# Mutating a minibinder against the FMN reductase RutF

The target is FMN reductase (NADH) RutF from Acetobacteraceae.

Target sequence: MQPDDIVVDEQTFVPAELFREAMSRLGAPVTVVATDGPAGRQGLTVSAITSVSDTPPTVLVCLNRSNRSHEAFRRNGVVGISILGRGHDDVAGVFASSRRTPEEKFASGVWRVGKTGAPLLDDAAVTLDCVIEDIRTSGTHDVLFCAVRDIVISDAVAAGLAWCGRTFHHLPFAPLAASLKVENTV

Starting binder: MERFEKDGYTIIVLKKVPNKKGKEVYLFDVINPKGEYLTDDIGQGDDYLADMSLEEILDDFLEHNQ

Predicted complex (target, then binder):
Amino acid sequence: MQPDDIVVDEQTFVPAELFREAMSRLGAPVTVVATDGPAGRQGLTVSAITSVSDTPPTVLVCLNRSNRSHEAFRRNGVVGISILGRGHDDVAGVFASSRRTPEEKFASGVWRVGKTGAPLLDDAAVTLDCVIEDIRTSGTHDVLFCAVRDIVISDAVAAGLAWCGRTFHHLPFAPLAASLKVENTV
Amino acid sequence: MERFEKDGYTIIVLKKVPNKKGKEVYLFDVINPKGEYLTDDIGQGDDYLADMSLEEILDDFLEHNQ
């Protein structure tokens, strides 16, 4: 043991590598978050999402500021959240790509334009059409507080897509209650 | 855990996964010289990375993520 006469003001955070390993064991939903507007169309696969409030209906999403798409979300002010399910492993992989262009990404799947202008995956398990009401920077990430303006829930997607242990899992849904199903009105 | 360092950047292999063509690709993290992770929780398993060395993958990542 070396004697040490120097008093060092040490910050006591856990190592980032240990933190990332711990978070890899937290089962998380797999989503694609997407935006469009003055800064153009962007999208990426995200697992850092949670509900904040039901009154008003609010979710948060965390985006790494090093991702080239993060500024588009700030500038466009809208976010479409597509909660992925069974059959979407490929879409999740495509939108997680660091090299694919937005054009290449959005060629995967069929995308509709939400009421906010945000892109939404047409066959997603759930789509949340959101405006961004606040952004807080915390360390390396932006926390986007997203007010949910519209929801579509699919009754055709039988299982959600989850990320846990650094691999995809499919988790069955209970059937959608008849009172919540979207009716054809055209 | 397999890793490689260049110019203060670090690439860390998290695991190997098969792509759709049966080739192994890596899930990996990239860390900048400040110790900040540039990669998200859902890692990179793109087909075009198959058979690249860690140095080649790191160079490719930095070239396309600036």

All structures and binding effects here are computed estimates, untested by experiment.

## Step 1: L to I at position 38

Is this mutation a good idea or a bad idea for binding?

Prediction: Neither, really. Modeled binding holds steady, and the starting design remains the baseline. Either loop residue hydrogen-bonds through its backbone to target S66. Isoleucine also packs against S66, but losses elsewhere, including binder L27's contact with target W163, may offset that.

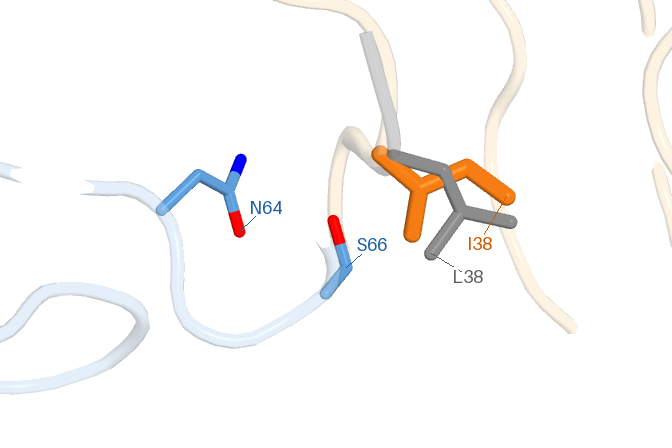
L to I at position 38, with the old side chain gray, the new one orange, and target N64 and S66 blue. Here and below, any dashes link polar atoms that lie close in one sampled model; the description keeps to bonds found in a majority of the models.

## Step 2: M to K at position 1

How does this variant compare with the baseline in affinity?

Prediction: It is expected to outperform the baseline, and replaces it. Binder M1 only grazes target E17, and lysine makes no lasting contact here. A positive charge may suit that acidic neighbor, but the contacts do not explain the gain.

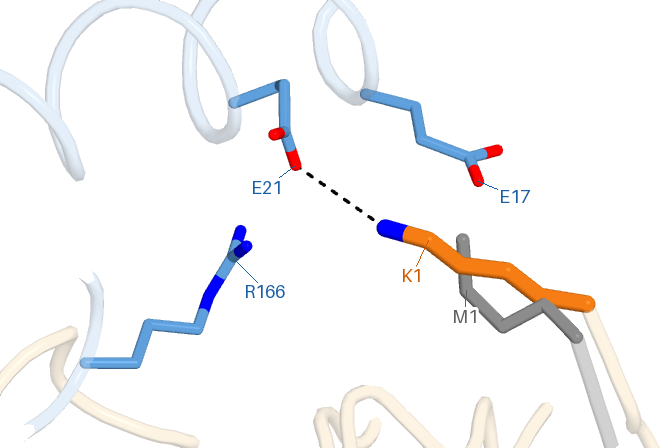
M to K at position 1, with target E17, E21 and R166.

## Step 3: K to R at position 20, D to P at position 46, D to G at position 60

Would these mutations be a gain or a loss for binding?

Prediction: A large predicted loss, so the baseline stays. The variant has no reliable bound arrangement. In the baseline, binder K20, D46 and D60 form salt bridges with target D90, R100 and R99, respectively. Removing two acids probably hurts, and proline in a strand or glycine in a helix could unsettle the fold.

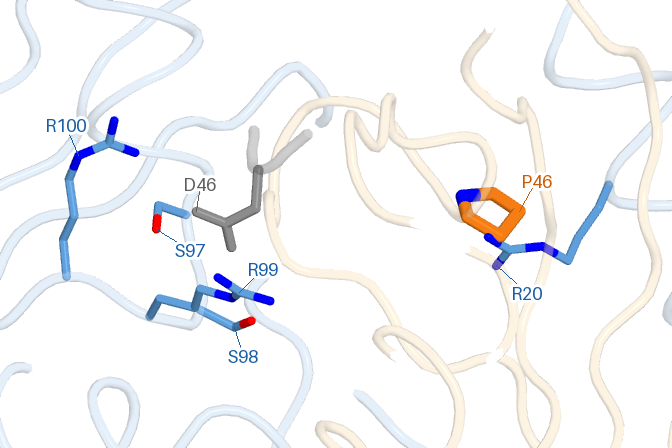
D to P at position 46, overlaid on the earlier pose, with target R20 and S97 through R100.

## Step 4: L to Y at position 14, I to L at position 42, I to V at position 57

Is this combination an upgrade over the baseline?

Prediction: Yes, a computed upgrade, and all three carry forward. Binder Y14, on a strand, rests against target R166 as leucine did. Loop residue L42 keeps target T45 and W163 while trading V30 for V46 and S47. Helix position 57 makes no steady contact either way. This step cannot apportion the credit.

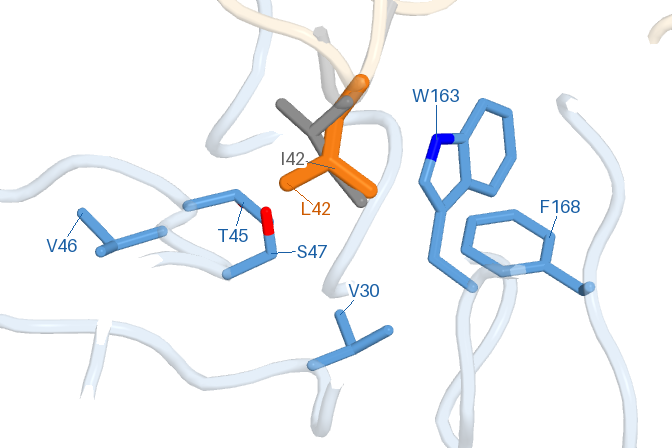
I to L at position 42, with target V30, T45, V46, S47, W163 and F168.

## Step 5: K to I at position 1, T to I at position 39

Two new isoleucines: good idea or bad idea?

Prediction: Bad idea; modeled binding drops sharply, and both are discarded. In the current baseline, binder K1 forms a salt bridge with target E17, and the backbone of loop residue T39 hydrogen-bonds to target R20. The variant cannot be placed with confidence, leaving the cause uncertain.

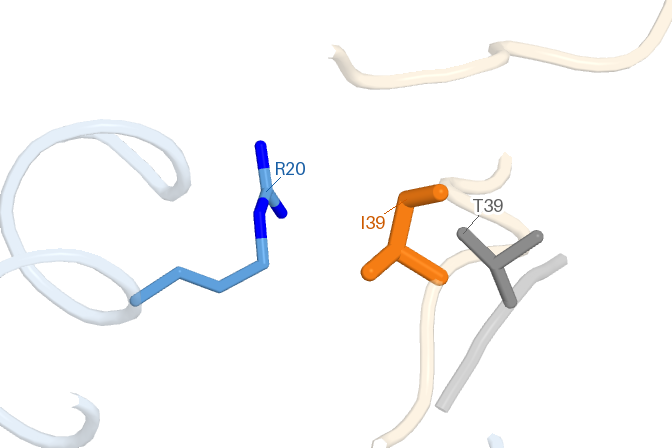
T to I at position 39, with target R20.

## Step 6: K to V at position 20, G to A at position 45, Q to R at position 66

How does this variant's affinity measure up?

Prediction: Its computed affinity falls short, so the baseline stands. Binder V20 touches target D90 but cannot form lysine's salt bridge. Strand position 45 and terminal position 66 lose their faint target contacts, and binder Q44 loses its hydrogen bond to target S98. Any of these could contribute.

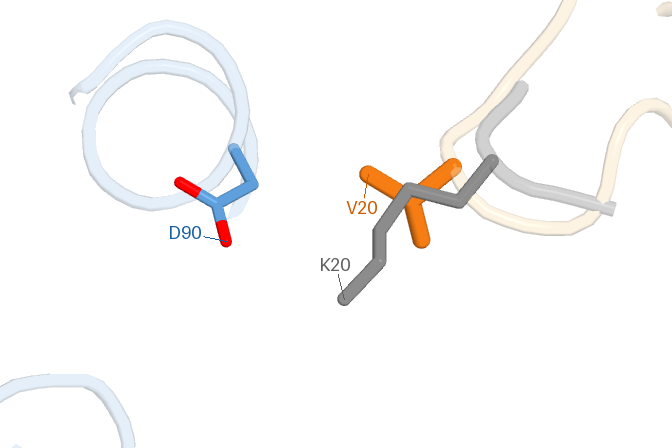
K to V at position 20, with target D90.

## Step 7: Q to S at position 44

Would serine here be a gain or a loss?

Prediction: A predicted gain, which joins the baseline. On the binder's fourth strand, S44 keeps glutamine's hydrogen bond to target S98 and adds one to that residue's backbone. Binder L42 shifts from target V46 and S47 to A92 and F168. The shorter side chain may let the strand sit closer.

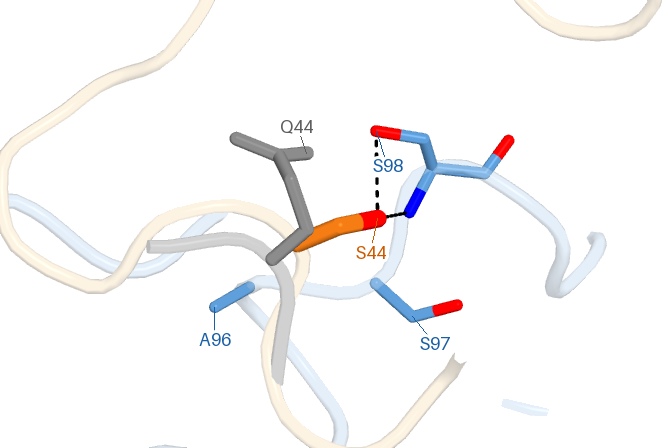
Q to S at position 44, with target A96, S97 and S98.

## Step 8: L to A at position 42

Is alanine an upgrade here?

Prediction: No, it is a steep downgrade in modeled binding, and leucine stays. Binder L42 packs against target T45, A92, W163 and F168, whereas alanine reaches only T45 and V46. A methyl group is probably too small to cover this largely hydrophobic patch.

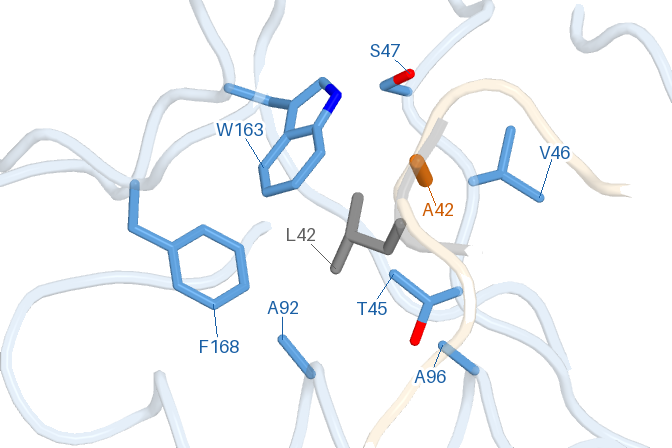
L to A at position 42, with target T45, V46, A92, W163 and F168.

## Step 9: Y to R at position 37, G to L at position 43, G to F at position 45

Is this trio a good idea or a bad one?

Prediction: A bad one; expected affinity plunges, and none is kept. Binder R37 retains tyrosine's contact with target R20 but loses A16. Binder L43 merely brushes the target, while F45 gains packing on target G93, W163 and F168. The binder loop at 39 to 41 loses hydrogen bonds to target R20 and S47, suggesting that the combination displaces it.

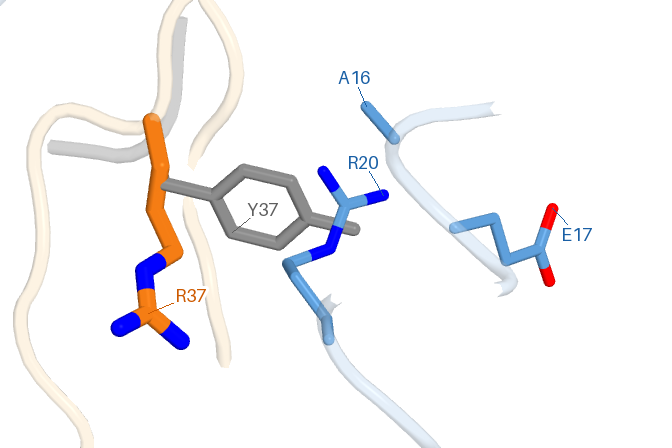
Y to R at position 37, with target A16, E17 and R20.

## Step 10: T to I at position 39, D to E at position 41, E to M at position 63

How does this combination compare with the baseline?

Prediction: It falls far short in predicted affinity and is dropped. The binder docks differently. Its I39 gives up the backbone bond to target R20 and lies against V30, T45, W163 and F168. Binder E41 exchanges target S47 and W163 for V46 and H141, while helix position 63 still makes no stable contact. Isoleucine may compete for the patch that binder L42 normally covers, though no step tests it alone.

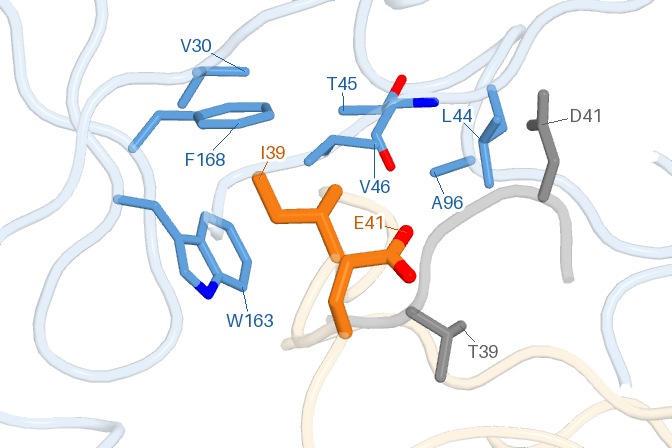
T to I at position 39 and D to E at position 41, with the old binder overlaid on the new pose and target V30, T45, V46, W163 and F168.

## Step 11: K to S at position 1

Would this mutation be a gain or a loss?

Prediction: Neither one; computed binding is about the same, so lysine stays. Serine gives up the salt bridge to target E17 without forming a replacement, suggesting that this pairing at the chain's end contributes little.

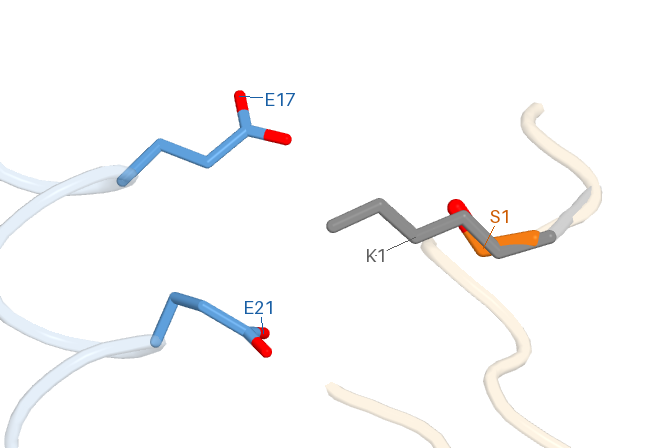
K to S at position 1, with target E17 and E21.

## Step 12: K to E at position 20

Is reversing this charge an upgrade?

Prediction: No, it is a large predicted downgrade, and the baseline holds. Binder E20 finds a salt bridge with target R100 but still lies against target D90, lysine's former partner. Repulsion between the acids is a plausible cause. Binder S44 also loses its hydrogen bonds to target S98.

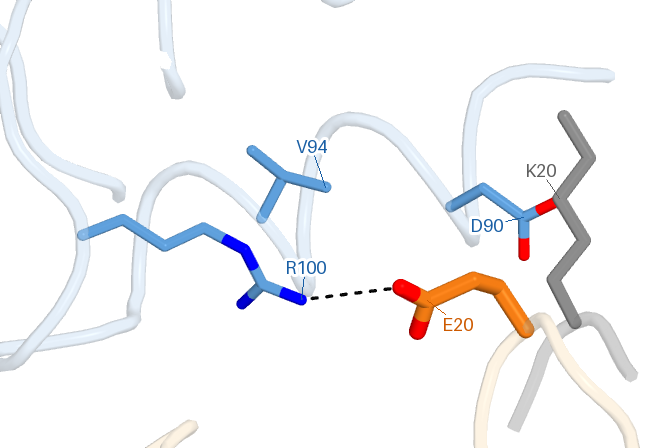
K to E at position 20, with target D90, V94 and R100.

## Step 13: F to Y at position 28, G to L at position 45

Is this pair a good idea or a bad idea?

Prediction: Good idea; modeled affinity rises, and both enter the baseline. Where glycine only skimmed the surface, binder L45 packs against target A96 and F168 and forms a backbone-to-backbone hydrogen bond with A96. Binder Y28, on the third strand, gains just a glancing contact with target S98. Leucine seems the likelier contributor, but neither is isolated. The gain comes despite binder K20 losing its salt bridge.

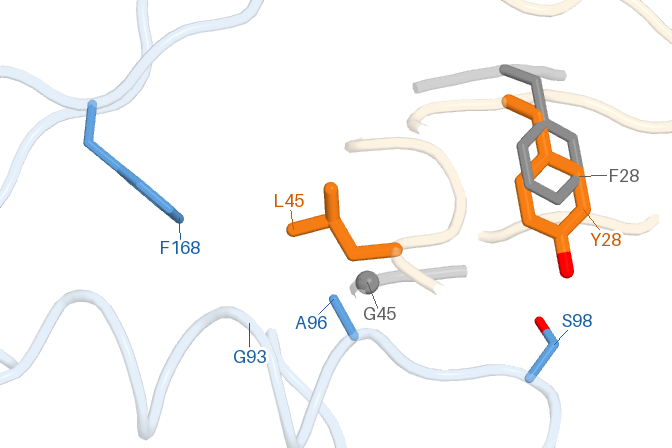
F to Y at position 28 and G to L at position 45, with target G93, A96, S98 and F168.

## Step 14: Y to L at position 14

How does restoring leucine compare with the baseline?

Prediction: Expected affinity falls far short, so tyrosine stays. Both residues pack against target R166, and the contacts do not explain the gap. An aromatic ring may simply suit arginine's flat, charged group better.

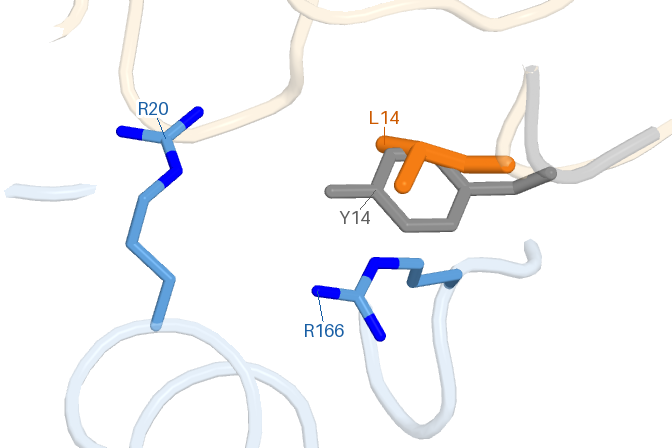
Y to L at position 14, with target R20 and R166.

## Step 15: E to D at position 36, D to H at position 47, F to A at position 61

Would these mutations bring a gain or a loss?

Prediction: A heavy computed loss, and none is adopted. In the baseline, binder loop residue E36 touches target T140, strand residue D47 bonds through its backbone to target R99, and helix residue F61 leans on target S98. Removing the ring could weaken both interface and fold, but the variant yields no dependable complex to check.

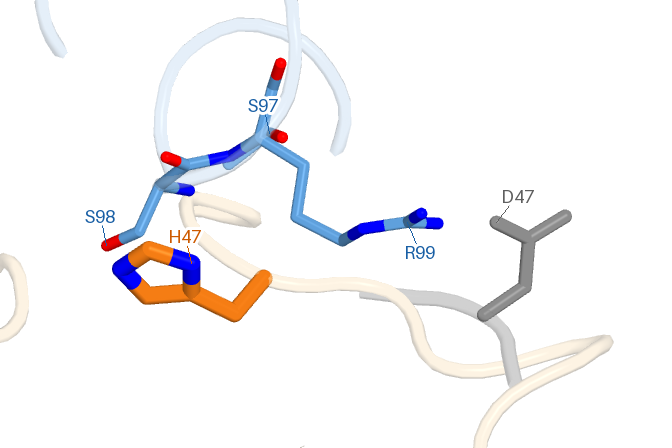
D to H at position 47, overlaid on the earlier pose, with target S97, S98 and R99.

## What does this target want from a binder?

The best design, from step 13, is predicted to bind far better than the start. It carries K1, Y14, Y28, L42, S44, L45 and V57.

Final binder: KERFEKDGYTIIVYKKVPNKKGKEVYLYDVINPKGEYLTDDLGSLDDYLADMSLEEVLDDFLEHNQ

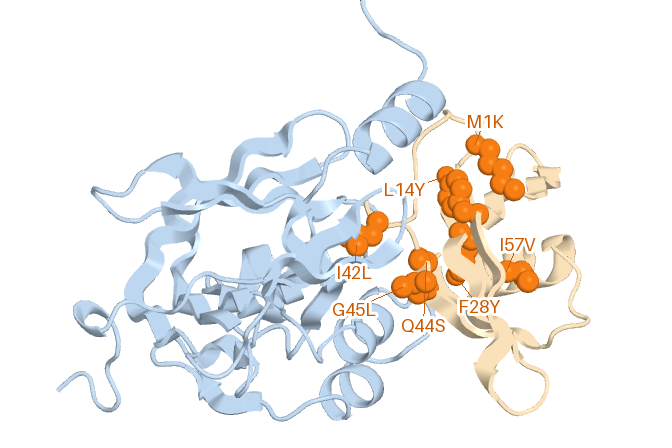
The final complex, with the target pale blue, the binder pale orange and side chains that differ from the start as orange spheres.

The predictions favor substantial hydrophobic side chains over the target's W163 and F168 patch, with leucine at binder position 42 and, less certainly, at 45. They also favor tyrosine at 14 against target R166, and a small hydrogen-bonding serine at 44 beside target S98.

Around these, binder acids D29 and D60 pair with target R20 and R99. The binder loop at 37 to 40 makes backbone hydrogen bonds to target R20, N64 and S66, and binder D46 engages target S97 through R99. Position 1 accepts lysine or serine, and 38 accepts leucine or isoleucine.

The predictions disfavor alanine at 42, leucine at 14, and glutamate at 20 next to target D90. Isoleucine at 39 and removal of the acids at 46 and 60 also look risky, although that evidence comes only from combined mutations.